User: The target is a glyoxalase/bleomycin resistance protein/dioxygenase from Sebaldella: MIKSALPYLTFDGNCDEALSFYEEIFEAKVVEKALASEYNIETKNGEDMILNAILLLGENKILVGDKAEQYDGVGARSESSGQISIWLEIETEDNLNNICKKLREKKCEFLIDLHETFWDSKYVKIKDNFGIIWELNYQKN

The starting design is a 72-residue minibinder: SEEAVKAFNREMTDAVRRYLDEHPEVDDPDAAALELLDIVEEQAERRGLDPDISFTFVQKLFRVLFGNLKAQ

The predicted pose of the binder on its target:
Amino acid sequence: MIKSALPYLTFDGNCDEALSFYEEIFEAKVVEKALASEYNIETKNGEDMILNAILLLGENKILVGDKAEQYDGVGARSESSGQISIWLEIETEDNLNNICKKLREKKCEFLIDLHETFWDSKYVKIKDNFGIIWELNYQKN
Amino acid sequence: SEEAVKAFNREMTDAVRRYLDEHPEVDDPDAAALELLDIVEEQAERRGLDPDISFTFVQKLFRVLFGNLKAQ
């Protein structure tokens, strides 16, 4: 039996900036953030890095961190190919509209513009400034 | 808690450094991380942490610290 399935988002040195962006856009909470400097771990070019952190979207966990250069197997590719996106079910239309407003202010790319679907949802697909693709949906009940 | 995470991370950082110092033959940091799996699970559970998530931190430690050794 599979115990869990959690995304791990790997960034190329800018994970801390991405976490701040997600805190602003999605009202995400960052927990268990571990900086290399906190443990006296040297990094490339003396720049700090996020070793690991948990991004909380509501009660949902997403793992994040900066790639460990040539030894981070999945981190060898730092940009999205478009084959994977993260689906966010948004609780209210007002919350979805507000998130989209923030995304436009940050000039994120709207791959599929915000629109109402024929099955009574409101939906958008965006690529953020870090290359992560998000699908946001509000299902009208 | 944040204090439990920091204590775990400090202990594991020391453990990974010791392991790499004692095993100069290591050539795969991910395989090396698996040698500590039981210790990681025990120490994470003792502190009320998710052992699977805690292990992702230890894997990152091996990759970073191993990379530092090879850069020298």

Where does it sit on the target?

Reply: All structures and outcomes here are model predictions, not measurements. The binder's helix 3 lies across the target's strands and nearby loops, with binder I53, F57, K60 and V64 facing the target. Helix 1 runs past target E32, Y39 and I41. Each design is compared with the reference, the best design so far, initially the starting one.

User: Does K70Y leave predicted binding better or worse than the reference?

Reply: Far worse. Binder K70, late in helix 3, only grazes target Y71, and tyrosine finds no lasting partner. Contacts shift elsewhere, including loss of the salt bridge from binder D52 to target K3, but the local contacts don't explain so large a drop.

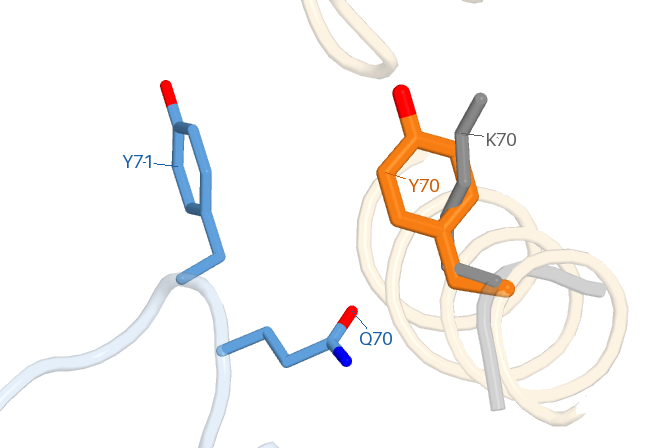
K70Y beside target Q70 and Y71, with the old side chain gray, the new one orange and target residues blue. Throughout, dashed lines are the polar contacts of just the one model drawn; some don't hold up in repeat predictions, and the text doesn't count them.

User: Could T56Y boost affinity for the target?

Reply: No, it is predicted to reduce binding. Binder T56, in helix 3, hydrogen-bonds to target N52. Tyrosine instead rests against target Y8 and N52, while binder I53 loses touch with target I54. The bulky ring may disturb the packing nearby.

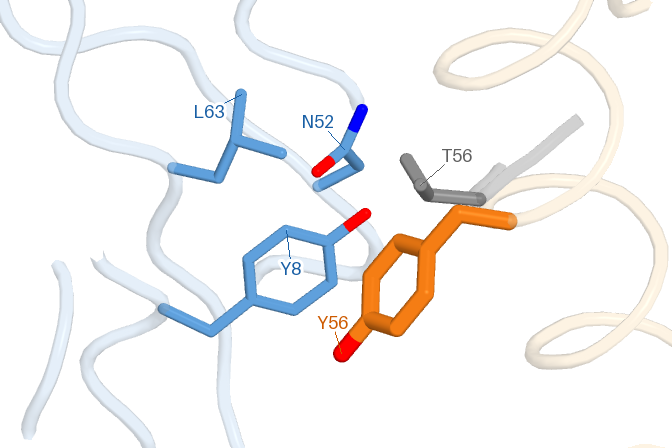
T56Y with target Y8, N52 and L63.

User: Could I53T/R63I give the binder a tighter hold?

Reply: No, a looser hold is predicted. In helix 3, binder I53 covers a hydrophobic patch of target L6, I54 and L63, of which the smaller, polar threonine keeps only L63. Binder R63 gives up target Y71 and a salt bridge with target D72, leaving isoleucine against target A68. Either edit could be responsible.

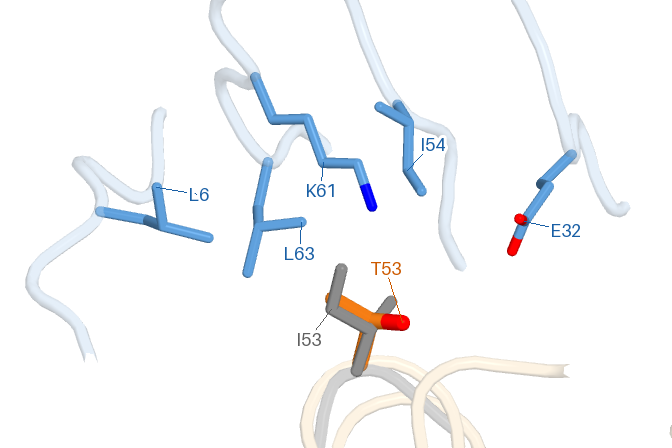
I53T with target L6, I54 and L63.

User: Should K60W be avoided?

Reply: Yes, predicted binding drops sharply. Binder K60, in the middle of helix 3, hydrogen-bonds to target Y8 and the backbone of target L51 and D66. With tryptophan, the binder cannot be placed reliably. A rigid ring probably cannot replace a slender chain whose tip donates several hydrogen bonds.

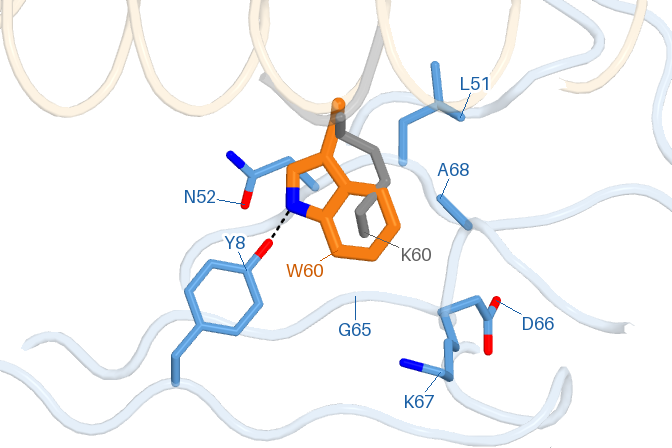
K60W with target Y8, L51 and D66.

User: Classify the effect of V5R on binding as increased, decreased or unchanged.

Reply: Essentially unchanged in the prediction, so the reference keeps valine. Binder V5, in helix 1, leans on target E32. Arginine preserves that contact and adds a salt bridge, whose benefit may be offset by the cost of immobilizing a flexible, well-hydrated side chain.

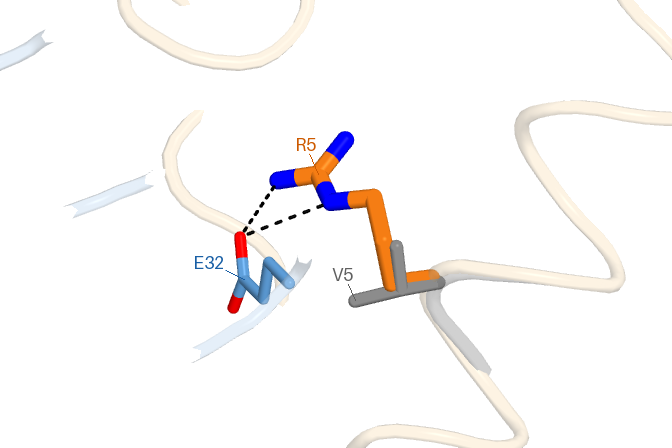
V5R next to target E32.

User: Tell me whether N9E/T13V makes predicted binding better or worse.

Reply: Better, and this design becomes the reference. In helix 1, binder E9 keeps the asparagine's hydrogen bond and packing with target Y39, despite the like charge of target E38 nearby. Binder position 13 moves from target I41 to Y39, where a nonpolar valine plausibly suits the ring. Binder K6 and R17 also gain hydrogen bonds to the backbone of target K33 and Y39, respectively. Neither edit can be credited alone.

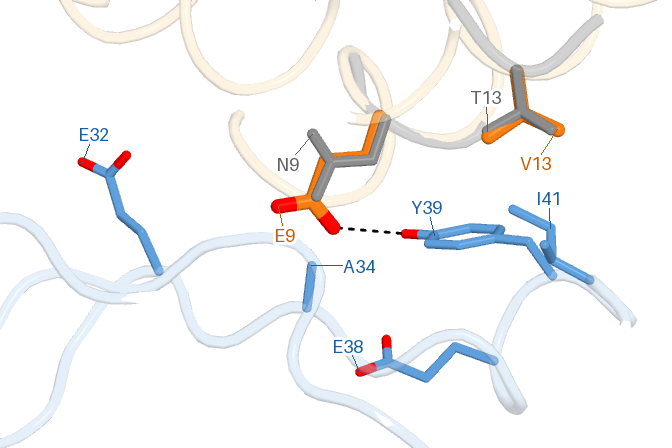
N9E/T13V with target E38, Y39 and I41.

User: Could V13L/V64W raise affinity?

Reply: No, predicted binding falls steeply. Binder V13 in helix 1 touches target Y39, and binder V64 in helix 3 touches target M49. With both enlarged, no dependable binding arrangement emerges. Crowding is a reasonable guess, though it could arise at either position.

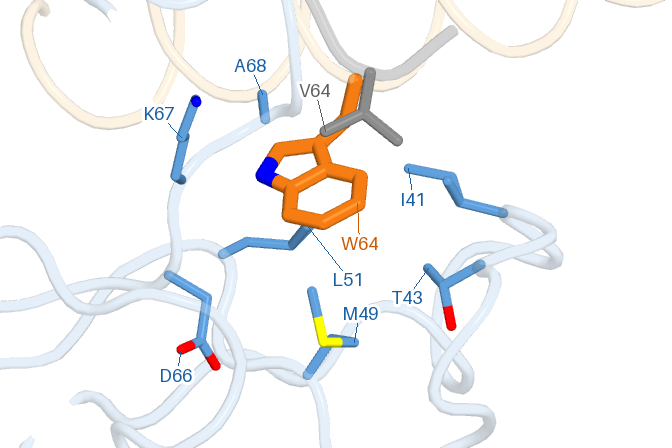
V64W with target I41, M49 and L51.

User: Could E9R/R17K tighten the binder's hold?

Reply: No, the modelled hold is looser. Binder R9 reaches the backbone of target E32 and K33 but lacks the glutamate's hydrogen bond to target Y39, and binder K6 loses its links to target K33 and E38. Further along helix 1, the shorter K17 drops the arginine's hydrogen bonds to the backbone of target Y39 and N40. Together, these losses seem to outweigh removing the like-charge pairing.

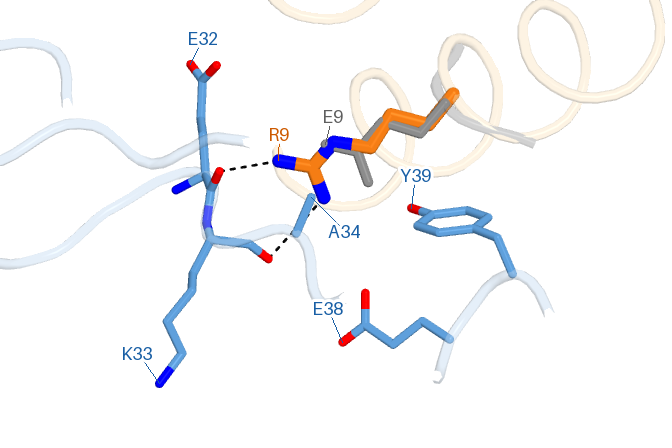
E9R with target E32, K33, E38 and Y39.

User: Should E11L be avoided?

Reply: Not necessarily; it is predicted to be neutral, and is not carried forward. Neither glutamate nor leucine at this helix 1 position keeps in contact with the target, so the added hydrophobic surface apparently has nothing there to cover.

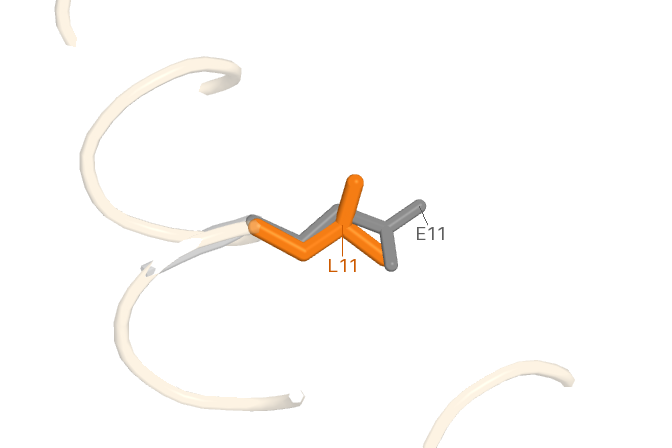
E11L, with no target residue close enough to be drawn.

User: Is predicted binding increased, decreased or unchanged with V64I?

Reply: Decreased. Isoleucine meets target M49 just as valine does, but its helix 3 neighbors suffer: binder R63 loses its hydrogen bond to the backbone of target Y71 and its packing against target D72, and binder N68 stops resting on target E42. One extra carbon may be enough to nudge the helix.

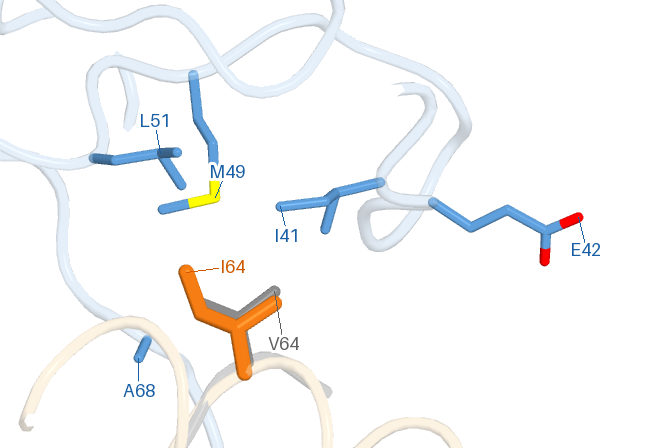
V64I with target E42, M49 and L51.

User: Does L61N leave the binder better or worse off than the reference?

Reply: Far worse, by prediction. Binder L61, in helix 3, only brushes target I41 and L51, yet the asparagine design has no reliable placement. Such light contacts don't explain that. The leucine may support the binder's own fold, which a polar residue with low helix propensity would do poorly.

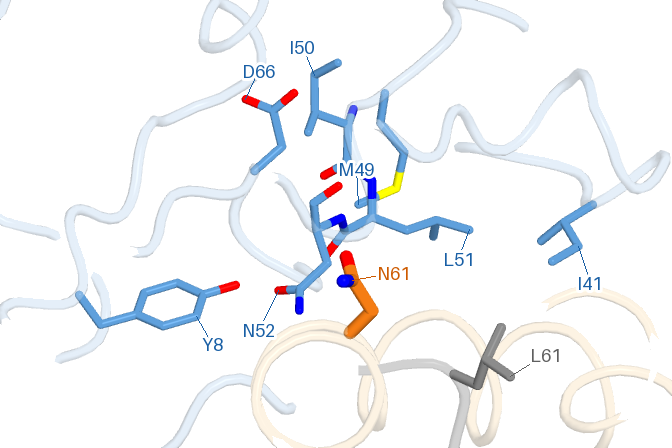
L61N laid onto the earlier design's pose, with target I41, M49 and L51.

User: Could T56L boost affinity?

Reply: No, binding is expected to stay level, so threonine remains. Leucine trades the hydrogen bond with target N52 for packing against target Y8. That bond therefore looks replaceable, which suggests the trouble with tyrosine here is its size or shape.

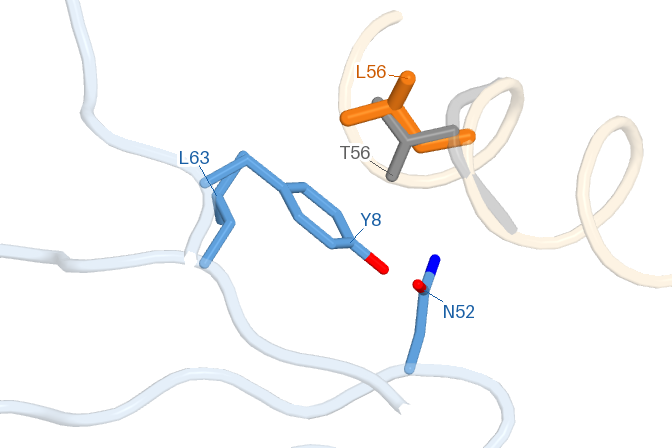
T56L with target Y8, N52 and L63.

User: Could E2Y/R63M give a tighter hold?

Reply: No, the computed hold is looser. Binder position 2, in helix 1, has no persistent target contact with either residue. At binder position 63, methionine still lies against target Y71 and D72 but cannot make the arginine's hydrogen bond or salt bridge. Losing the positive charge is a plausible cause, although E2Y may contribute.

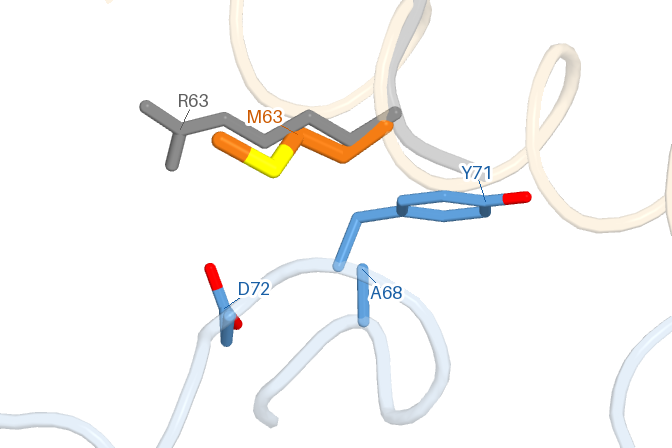
R63M with target A68, Y71 and D72.

User: Should R63K be avoided?

Reply: Not necessarily; predicted binding is about equal, and the reference keeps arginine. Lysine touches target A68 in place of Y71 and D72, so the direct salt bridge appears dispensable. A positive charge in the vicinity of target D72 may be enough.

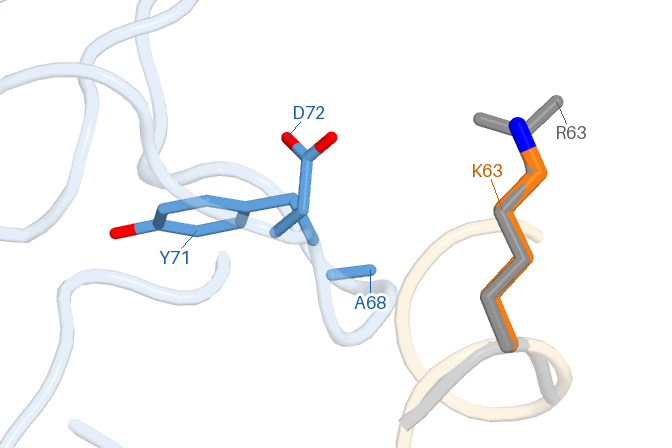
R63K with target A68, Y71 and D72.

User: How would you classify the effect of V5A/V64A on binding?

Reply: Greatly decreased in the prediction. Binder A5 still touches target E32, but binder A64 no longer reaches target M49 and only skims I41 and L51. Binder K60 also loses its hydrogen bonds to target Y8 and L51. This points to an underfilled space at binder position 64, though the pair of edits doesn't isolate it.

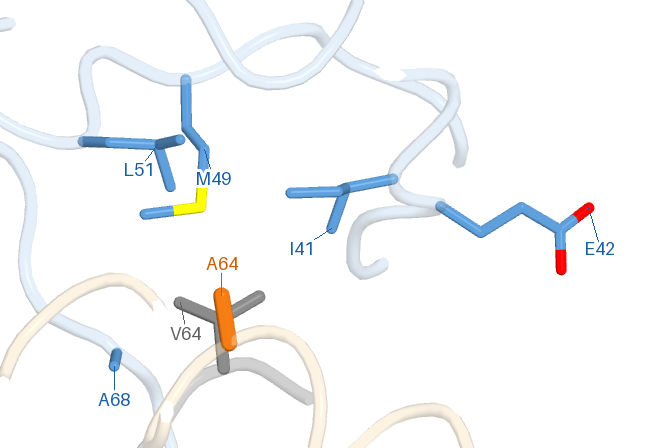
V64A with target I41, M49 and L51.

User: Tell me whether K60M/R63L is expected to bind better or worse.

Reply: Far worse. Binder M60 stays against target L51 and binder L63 against target Y71, but the hydrogen bonds from both positions and the salt bridge to target D72 vanish. Hydrophobic contact seems a poor substitute for charged donors along this stretch of helix 3.

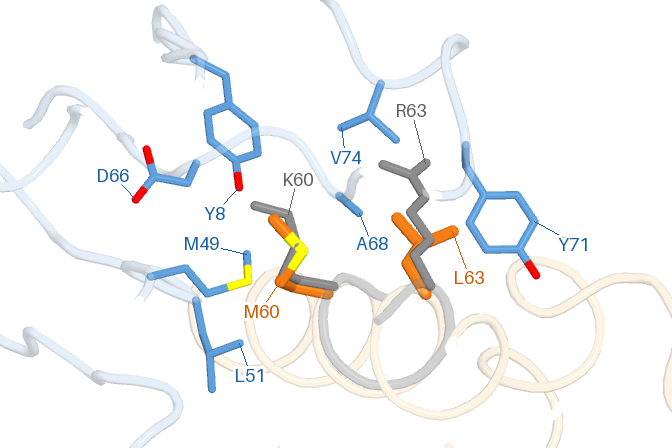
K60M/R63L with target Y8, L51, D66 and Y71.

User: Could K60R improve affinity?

Reply: No, it is predicted to weaken binding. Arginine keeps the charge and the hydrogen bonds to target Y8, L51 and D66, but lies against Y8 instead of target L51 and A68. Binder T56 also loses its bond to target N52. The broader tip may fit less well, even with the same hydrogen-bond partners.

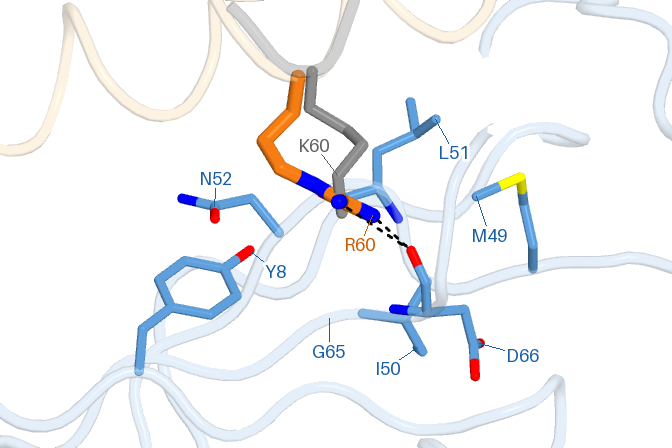
K60R with target Y8, L51, N52 and D66.

User: Could K60F tighten the hold?

Reply: No, a far looser hold is predicted, with no trustworthy arrangement of the complex. Phenylalanine's side chain offers no hydrogen bonds to target Y8 or the nearby backbone, and its ring is probably the wrong shape for the space lysine occupies.

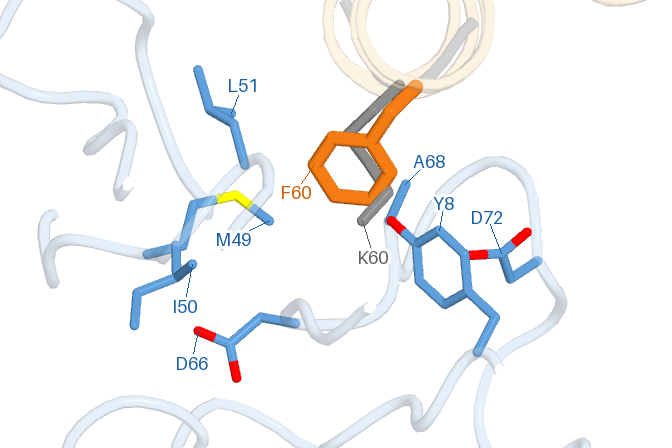
K60F with target Y8, L51, D66 and D72.

User: Should S54K be avoided?

Reply: No, it boosts predicted binding, and this design becomes the reference. Binder S54, in helix 3, has no stable target contact, whereas the longer lysine forms a salt bridge with target E32. The gain plausibly comes from adding a charge pair at a previously unused position.

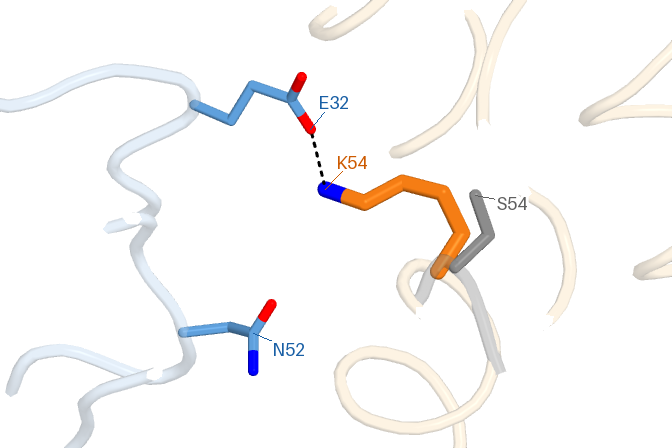
S54K with target E32 and N52.

User: Which design is best overall?

Reply: The one carrying N9E/T13V/S54K, which has a confidently modelled interface and is predicted to bind better than the start.

Its sequence is: SEEAVKAFEREMVDAVRRYLDEHPEVDDPDAAALELLDIVEEQAERRGLDPDIKFTFVQKLFRVLFGNLKAQ

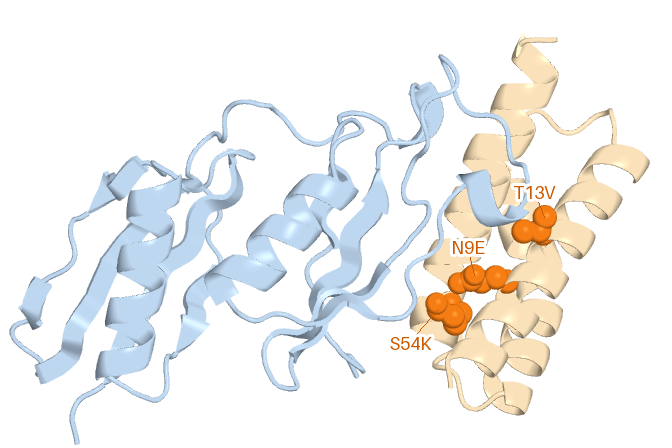
The whole final complex, with the target pale blue, the binder pale orange and the side chains that differ from the start as orange spheres.

User: What does this target want from a binder?

Reply: The predictions favor closely fitted hydrophobic side chains on helix 3: binder I53 on target L6, I54 and L63, binder F57 on target A34, L51 and N52, and binder V64 on target M49. Among them, lysine is preferred at binder position 60, even over arginine. In the final design it lies against target L51 and A68, hydrogen-bonds to the backbone of target D66 and pairs with target D72.

Around that center, they favor lysine at binder position 54 facing target E32, and arginine or lysine at binder position 63. Binder position 56 accepts threonine or leucine. On helix 1, they favor binder E9 and V13 together against target Y39, with binder K6 and R17 bonding to the target's backbone.

On the binder, they argue against replacing K60, resizing V64, putting asparagine at 61, or putting tyrosine at 56 or 70. Removing the charge at 63 also looks risky, though that evidence comes only from paired edits.